# Mutating a nanobody against an Enterococcus bacteriocin

The site on this Enterococcus bacteriocin posed a mixed chemical problem. Its strands and loops displayed aromatic rings and a methionine, which suit nonpolar partners, alongside threonines, arginines and an aspartate, which are costly to take out of water unless their hydrogen bonds are replaced.

Target sequence: MVQAEVHADTVTDSKNEIRITEQMPRSGGVILDDSGKVIGTTDPSLITDVPLESRGSVHIHRGHWTYGTHSWPVMPIGQKRAWSNFNHYDKFHYATAVVGGRRYTAYADRNMYAYATVVGDSKHTGLAYYGWW

Starting nanobody: QVQLQESGGGLVQPGGSLRLSCAASGFTIGDYLMNWVRQAPGEGREWVSSIIPGSDSTYYADSVKGRFTIARDNVKNTLYLLMDSLKSDDTAVYYCARFDQDDDFGRLIVSSWGQGTQVTVSS

Computed backbone of the complex, before any changes:
């Protein structure tokens, strides 16, 4: 099995940038391969321990995050849906889903789900991400 | 080149009002998540308000809900923060910020800041 590390939620402190970890969106995410397996994550605790499942459900501090992909054959190119659904009980927040070059971000006020879904070419990896202010 | 220029700050008494402006150049303001962030003396930066790209949906920090209004004028390419019922706790430098998504990952990051405009609320 090949493991890959996701692009981590890294804050770069510079003279022209705000430090995200204090007041700006804190975030996390996963990358899912062609079979829907998590091949990268910003935090291993975001991976549900269910082999061959292309979805997850995680309790984040003061929030709930679900993610996943589903693929199906159609003509002329197979399709893949990726989703990211996030509710932070206290903060303004967002969820993002990505397949290839297709990306969608949903926003929600506290205690409401942000639902992000996108459909693209099944040959691409899926990405699910979330964050809050 | 992306630039953000805030203006409209000043000294007001408690209960007063101000309108902050943020003139944007180098990009179309309605295509991005635009934000107001403030920093009080000796404090970290605090998110104040956001307006969603492609829509007029707006969001506010609890500390300012009902008193502040974020608005966008796409013709003038300018973001506004209308501040009413000002309190001493609102004293801060106010920044206009553009958020982008990381090209390699779907997280939101701050891509541009303005220079800031000072708001002082004192009797």
């Amino acid at each position: 099995m090949v493991q890959a590390e996701v692009h981590a939620d890294t804050v770069t402190d510079s003279k022209n940038e705000i430090r995200i970890t204090e007041q700006m969106p804190r975030s996390g995410g996963v990358i899912l391969d062609d079979s829907g397996k998590v091949i990268g994550t910003t935090d291993p605790s975001l991976i549900t321990d269910v082999p061959l499942e292309s979805r997850g459900s995680v309790h984040i501090h003061r929030g709930h995050w679900t993610y996943g992909t589903h693929s199906w054959p159609v003509m002329p190119i197979g399709q893949k849906r990726a989703w990211s659904n996030f509710n932070h009980y206290d903060k303004f927040h967002y969820a993002t889903a990505v397949v290839g070059g297709r990306r969608y971000t949903a926003y929600a006020d506290r205690n409401m789900y942000a639902y992000a879904t996108v459909v693209g070419d099944s040959k691409h990896t899926g990405l699910a991400y979330y964050g809050w202010w | 080149q992306v630039q953000l220029q805030e203006s409209g700050g000043g000294l007001v008494q408690p209960g007063g009002s101000l309108r902050l402006s943020c003139a944007a150049s180098g990009f179309t303001i309605g295509d991005y998540l635009m934000n107001w962030v403030r920093q009080a003396p000796g404090e970290g930066r605090e998110w104040v308000s956001s307006i969603i790209p492609g829509s007029d949906s707006t969001y506010y920090a609890d500390s300012v809900k009902g008193r502040f209004t974020i608005a966008r004028d796409n013709v003038k390419n300018t973001l506004y923060l209308l501040m009413d019922s000002l309190k001493s706790d609102d004293t801060a430098v106010y920044y206009c910020a553009r958020f982008d998504q990381d090209d390699d990952f779907g997280r939101l990051i701050v891509s541009s800041w303005g220079q800031g405009t000072q708001v002082t609320v004192s009797s």

Computation, rather than measurement, supplied every structure and every judgment of whether binding rose, fell or held steady. Each mutant was built on the best design so far, called the template, and compared with it. Residues are numbered sequentially along each chain, without an antibody numbering scheme.

1. The first mutant combined S50E and P53L in CDR2 with F105W and R107Y in CDR3. The binder's Ser50 had rested on target Phe92, and its Pro53 had grazed target Tyr107. Its Phe105 had covered target Gly29, Ile31, Leu127 and Tyr129, sharing the last with binder Arg107. The mutant ranked worse. It could not be placed reliably on the target, so no contacts were available to explain the loss.

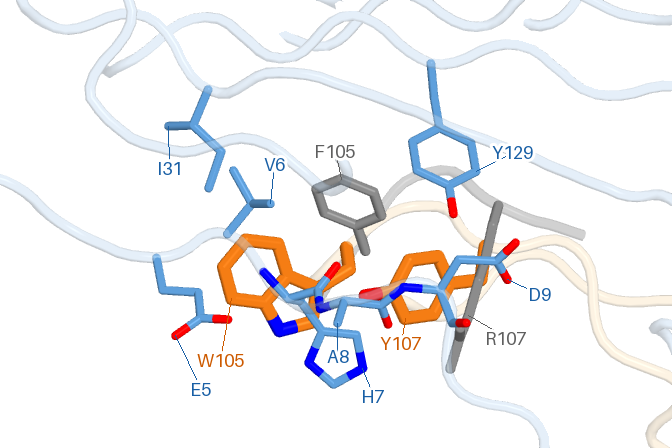
F105W and R107Y are laid onto the template's pose near target Ile31 and Tyr129, with old side chains in gray, new ones in orange and target residues in blue. In every panel, a dashed line is a polar contact in that particular model; only those that persist from model to model count as bonds in the text.

2. L33I altered a CDR1 leucine that lay against target Tyr107 and Trp133, while R107Y replaced the arginine on target Tyr129. Computed binding went down, and no dependable pose emerged. Isoleucine branches closer to the backbone than leucine and may have fitted the rings less well, although the new tyrosine could equally have been responsible.

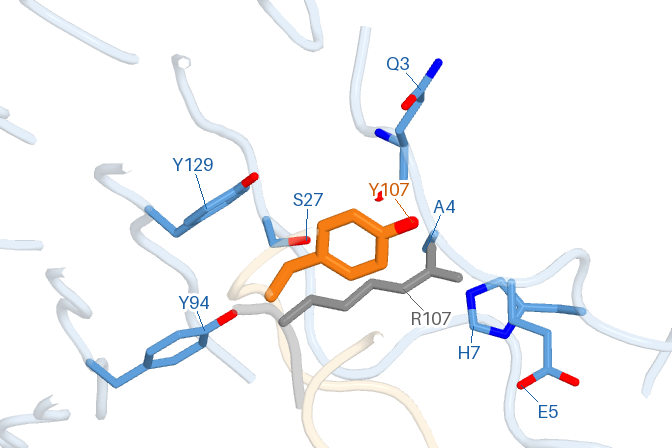
R107Y is shown with target Ser27, Tyr94 and Tyr129.

3. L33A, I52L, F105V and L108I all exchanged one nonpolar side chain for another. Binder Leu33, Ile52 and Leu108 had gathered around target Tyr107, and binder Phe105 had occupied the patch around target Ile31. Together the mutations were predicted to be damaging. The pose was uncertain, but the result suggested that hydrophobicity alone could not substitute for size and shape.

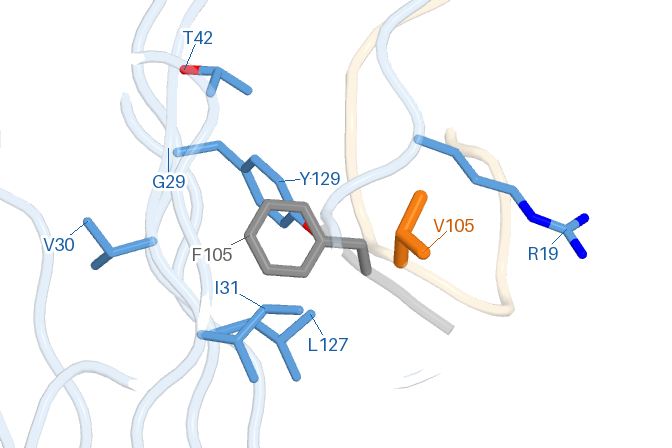
F105V appears beside target Gly29, Ile31, Leu127 and Tyr129.

4. L33M changed the leucine on target Tyr107 and Trp133, and G106A added a methyl group to a CDR3 glycine whose backbone hydrogen-bonded to target Thr96. This pair ranked lower and gave no trustworthy complex. Glycine permits backbone angles that other residues resist, which offered one possible explanation; methionine's greater flexibility offered another.

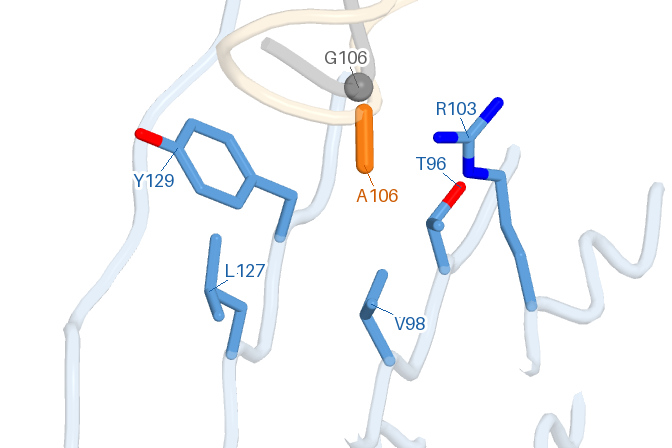
G106A is drawn with target Thr96, Val98 and Arg103.

5. I52L reshaped a CDR2 side chain resting on target Tyr107, and I109A shortened a CDR3 residue with no lasting target contact. The mutant ranked worse, and its placement was unresolved. Either the fit against the tyrosine or the internal support of CDR3 may have suffered.

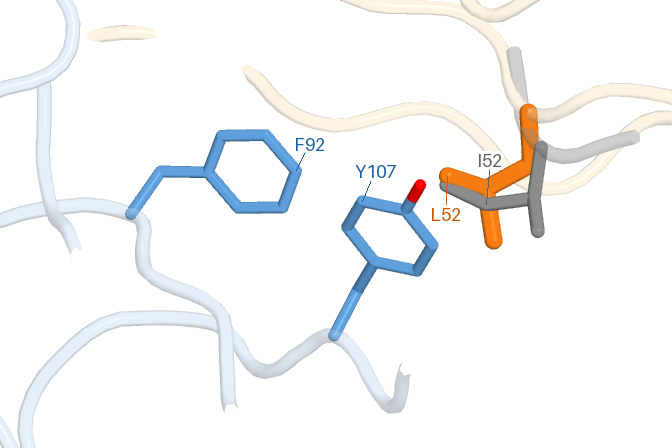
I52L is shown next to target Phe92 and Tyr107.

6. G30N in CDR1 and G54N and S55T in CDR2 changed residues without stable target contacts, while F105D put a carboxylate in place of the ring on target Gly29, Ile31, Leu127 and Tyr129. The modelled interface improved, and this mutant became the template. In a shifted pose, binder Asp105 made a backbone hydrogen bond to target Arg103 and leaned on target Tyr129. Binder Asp62 gained packing against target Arg110, while binder Gln101 lost its packing against target Arg103. An acidic residue may have suited the neighborhood of that arginine, or replacing glycines may have steadied the loops, but no mutation could be credited alone.

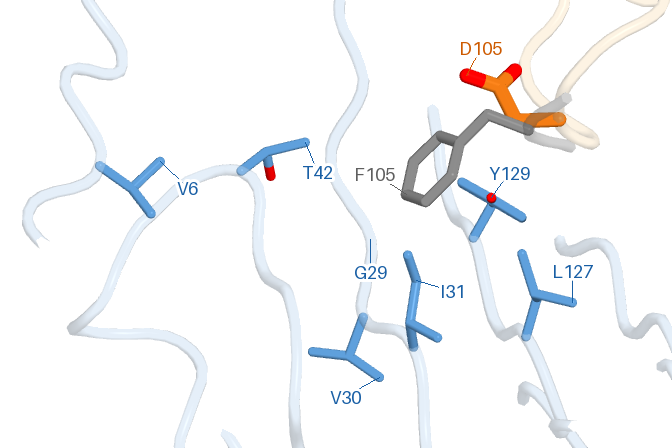
F105D is pictured among target Gly29, Ile31, Leu127 and Tyr129.

7. D102G and L108P both fell in CDR3. Binder Asp102 had made a backbone hydrogen bond to target Arg103, and binder Leu108 had made one to target Tyr94 while nestling among the target's Tyr94, Tyr107 and Trp133. Computed binding dropped sharply, leaving no credible pose. Proline lacks an amide hydrogen and restricts the backbone, whereas glycine loosens it, so either could have disrupted the loop's hydrogen bonding.

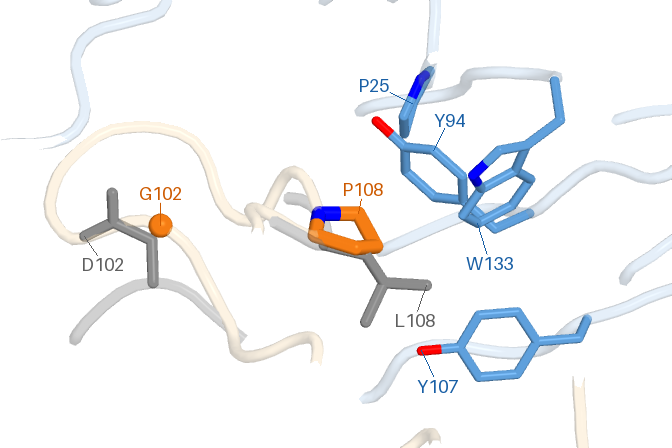
L108P and D102G are shown with target Pro25, Tyr94, Tyr107 and Trp133.

8. D56P in CDR2 and I109R in CDR3 replaced residues that had no persistent contact with the target. The mutant ranked far higher, and both mutations were carried forward. Neither new residue made a steady contact either, but the pose moved. Binder Gln101 gained a hydrogen bond to target Thr96 and packed against target Arg103 again, while binder Asp62 lost its packing on target Arg110. The benefit was presumably indirect, perhaps arising from a stiffer CDR2 or a more positive net charge.

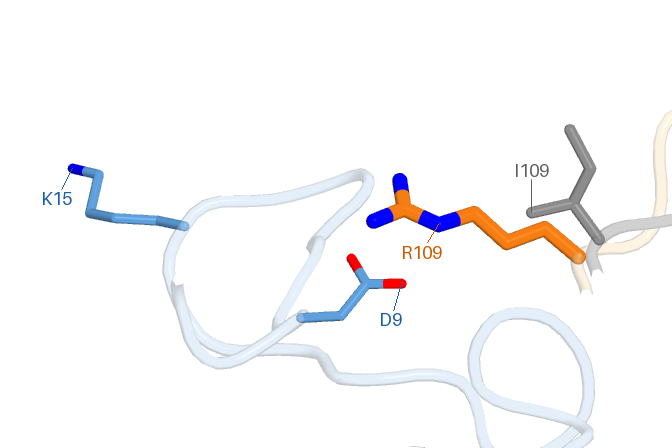
I109R is drawn with target Asp9 and Lys15.

9. Q101E charged the CDR3 glutamine that hydrogen-bonded to target Thr96, Arg103 and Thr105. D105F restored phenylalanine where the aspartate now only brushed target Arg103 and Tyr129. The modelled interface deteriorated greatly. Binder Glu101 formed a salt bridge with target Arg103 and kept the bond to target Thr105, but lost the one to Thr96; binder Phe105 settled on target Ile31 and Tyr129. An amide both donates and accepts hydrogen bonds, while a carboxylate only accepts, which may explain why the added salt bridge was not enough.

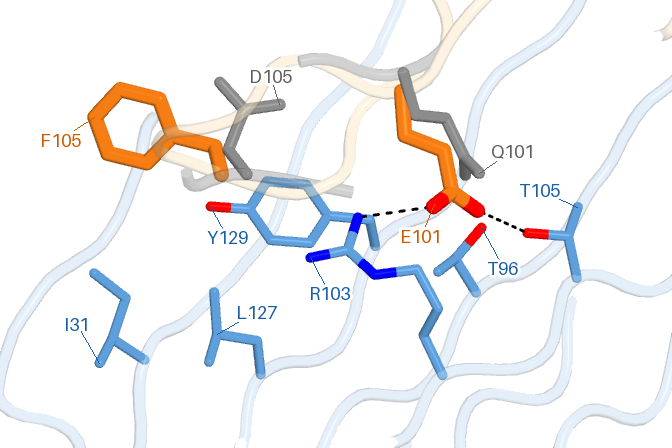
Q101E and D105F appear with target Ile31, Thr96, Arg103, Thr105 and Tyr129.

10. N30G, P56D and R109I restored starting residues at positions lacking steady contacts, and Q101L removed the amide bonded to target Thr96, Arg103 and Thr105. The combination ranked lower. Binder Leu101 still lay against target Arg103 but made none of those hydrogen bonds. Their loss was a plausible cause, though inseparable from the reversions.

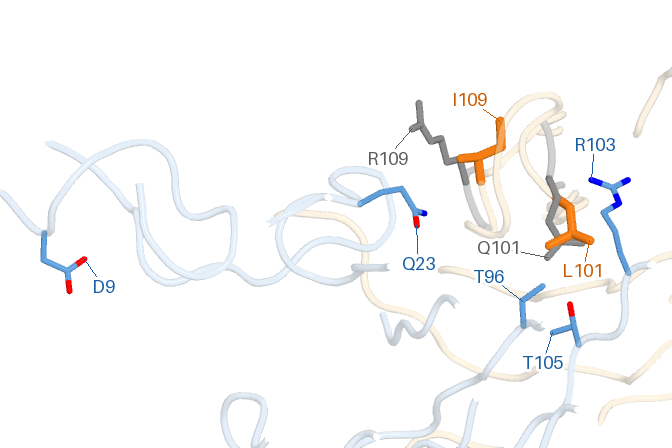
Q101L and R109I are shown with target Asp9, Thr96, Arg103 and Thr105.

11. R107G removed a side chain lying on target Ser27 and Tyr129, and L108P replaced the leucine held among target Tyr94, Tyr107 and Trp133. These mutations were predicted to be severely damaging, and no reliable pose was found. A second large loss involving L108P cast suspicion on the proline, although it had again been paired with a new glycine.

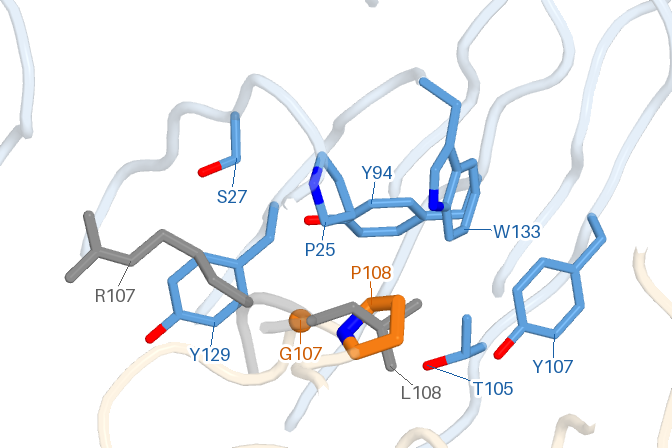
L108P and R107G are pictured with target Ser27, Tyr94, Tyr129 and Trp133.

12. S50T enlarged the serine on target Phe92, while D105N, G106K and R107Q rewrote a CDR3 stretch that skimmed target Arg103, bonded to target Thr96 and rested on target Ser27 and Tyr129. The mutant ranked far worse. Its binding geometry remained undefined, so crowding by lysine at the former glycine was only a conjecture.

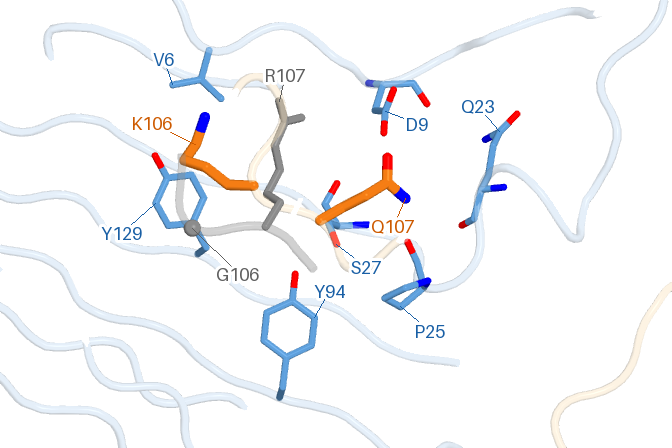
R107Q and G106K are overlaid on the template's pose near target Ser27, Tyr94 and Tyr129.

13. G106D and L108F changed the residues whose backbone hydrogen bonds tied CDR3 to target Thr96 and Tyr94, respectively. Computed binding fell steeply, with no convincing placement of the nanobody. The target's aromatic cluster may have had too little room for another ring, or aspartate may have strained the loop where glycine had sat.

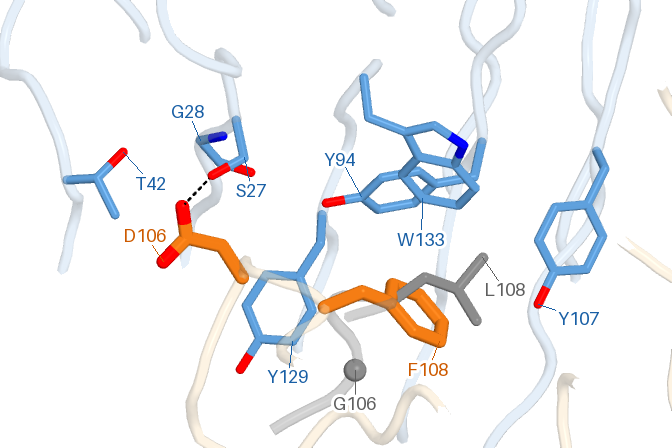
L108F and G106D are drawn with target Tyr94, Tyr107, Tyr129 and Trp133.

14. I52L and Q101L altered the isoleucine on target Tyr107 and the glutamine bonded to target Thr96, Arg103 and Thr105. With them came D105F and R109A, at positions with faint contact and no steady contact, respectively. This mutant ranked far lower and lacked a dependable pose. Leucine could not have supplied the amide's hydrogen bonds, but the share of each mutation remained unknown.

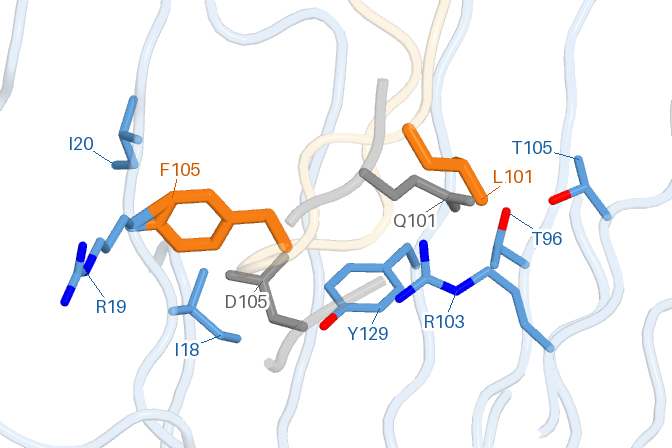
Q101L and D105F appear near target Thr96, Arg103, Thr105 and Tyr129.

15. I52F and Y59I changed CDR2 residues, the first packed against target Tyr107 and the second against target Phe92, Ala108 and Asp109. Q101M and G106Y changed CDR3 residues that both hydrogen-bonded to target Thr96. The set was predicted to be highly damaging. No pose could be trusted, and with contacts in both loops altered at once, the cause could not be narrowed down.

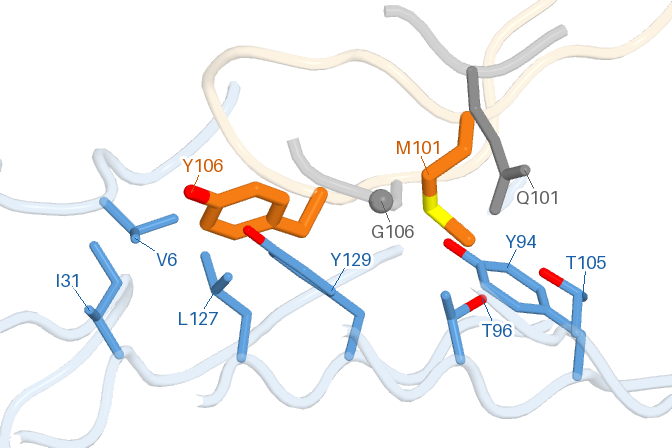
G106Y and Q101M are superimposed on the template's pose beside target Thr96, Thr105 and Tyr129.

16. Q101L and D105F were next made as a pair, replacing the glutamine bonded to target Thr96, Arg103 and Thr105 and the aspartate that grazed target Arg103 and Tyr129. The modelled interface deteriorated markedly. The pose shifted, with binder Leu101 against target Arg103 and binder Phe105 against target Ile31 and Tyr129. Nonpolar packing apparently did not repay the lost hydrogen bonds. However, mutant 9 also carried D105F, so the phenylalanine itself may have contributed to both losses.

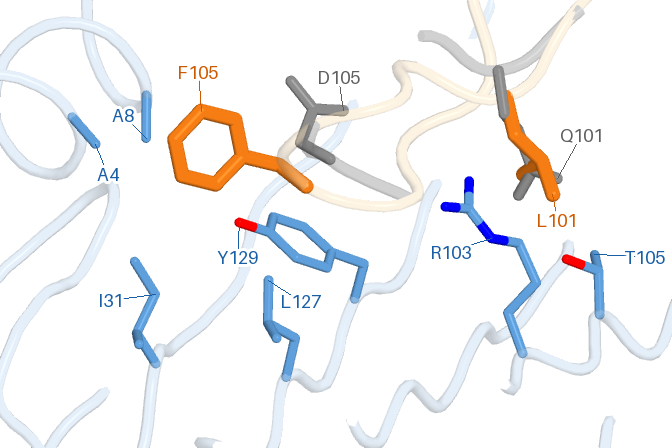
Q101L and D105F are shown among target Ile31, Arg103, Thr105 and Tyr129.

17. N35S shortened a CDR1 asparagine in marginal contact with target Trp133, and S57N enlarged a CDR2 serine with no regular target partner. The pair was predicted to be advantageous and entered the template. Neither new residue touched the target consistently, but binder Asp62 regained its packing on target Arg110. The smaller residue near the tryptophan may have eased the fit, though the contacts explained little.

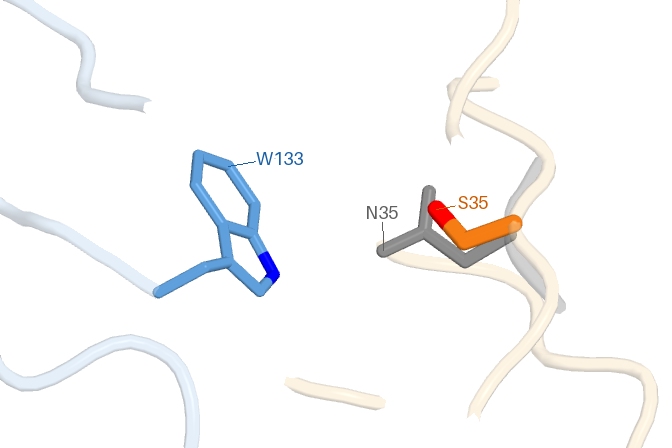
N35S is pictured beside target Trp133.

18. I52M, F99W, G106F and V110L were made together. Binder Ile52 had rested on target Tyr107, and binder Phe99 on target Met24, Pro25 and Trp133. Binder Gly106 had bonded to target Thr96, and binder Val110 had just reached target Met24. Computed binding went down. The methionine added contact with target Phe92, while the tryptophan and leucine kept their predecessors' partners. Binder Phe106 packed against target Val98, Arg103 and Tyr129 but lacked the bond to Thr96. Binder Asp105 and Arg107 gained hydrogen bonds to target Tyr129 and Ser27, respectively, yet binder Gln101 lost its hold on target Arg103, and binder Tyr59 left target Ala108. The new ring at binder position 106 may have displaced interactions worth more than those it added.

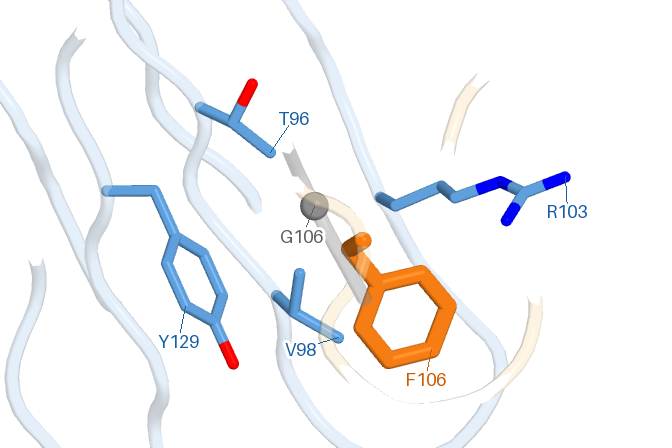
G106F is drawn with target Thr96, Val98, Arg103 and Tyr129.

The best design overall was mutant 17, carrying G30N, N35S, G54N, S55T, D56P, S57N, F105D and I109R. It ranked far better than the starting nanobody, and its interface was predicted with confidence.

Final sequence: QVQLQESGGGLVQPGGSLRLSCAASGFTINDYLMSWVRQAPGEGREWVSSIIPNTPNTYYADSVKGRFTIARDNVKNTLYLLMDSLKSDDTAVYYCARFDQDDDDGRLRVSSWGQGTQVTVSS

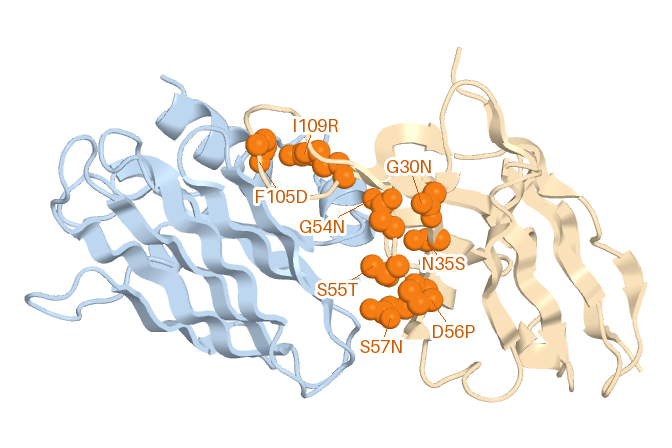
The final complex is shown with the target in pale blue, the binder in pale orange and the side chains that differ from the start as orange spheres.

On this target, the predictions favored well-fitted, largely nonpolar cover for the aromatic surface. Binder Leu33, Ile52 and Leu108 met target Tyr107; binder Trp47, Tyr59 and the small Ser50 met target Phe92; and binder Phe99 spanned target Met24, Pro25 and Trp133. In the framework, an acid at binder position 62 and a base at 65 paired with target Arg110 and Asp109.

Along the target's strands, the predictions favored hydrogen bonding from CDR3: a neutral amide at binder position 101 for target Thr96, Arg103 and Thr105, and backbone bonds at binder Asp102, Gly106 and Leu108. Every mutant that replaced the binder's Leu33, Ile52, Gln101, Gly106, Arg107 or Leu108 ranked lower, although none of those mutations was tested alone. The models therefore argued against proline at binder position 108, any side chain at 106 and trading hydrogen bonds for bulk. They favored keeping this core and varying its surroundings, where the advantageous combinations included binder Ser35, Pro56, Asp105 and Arg109.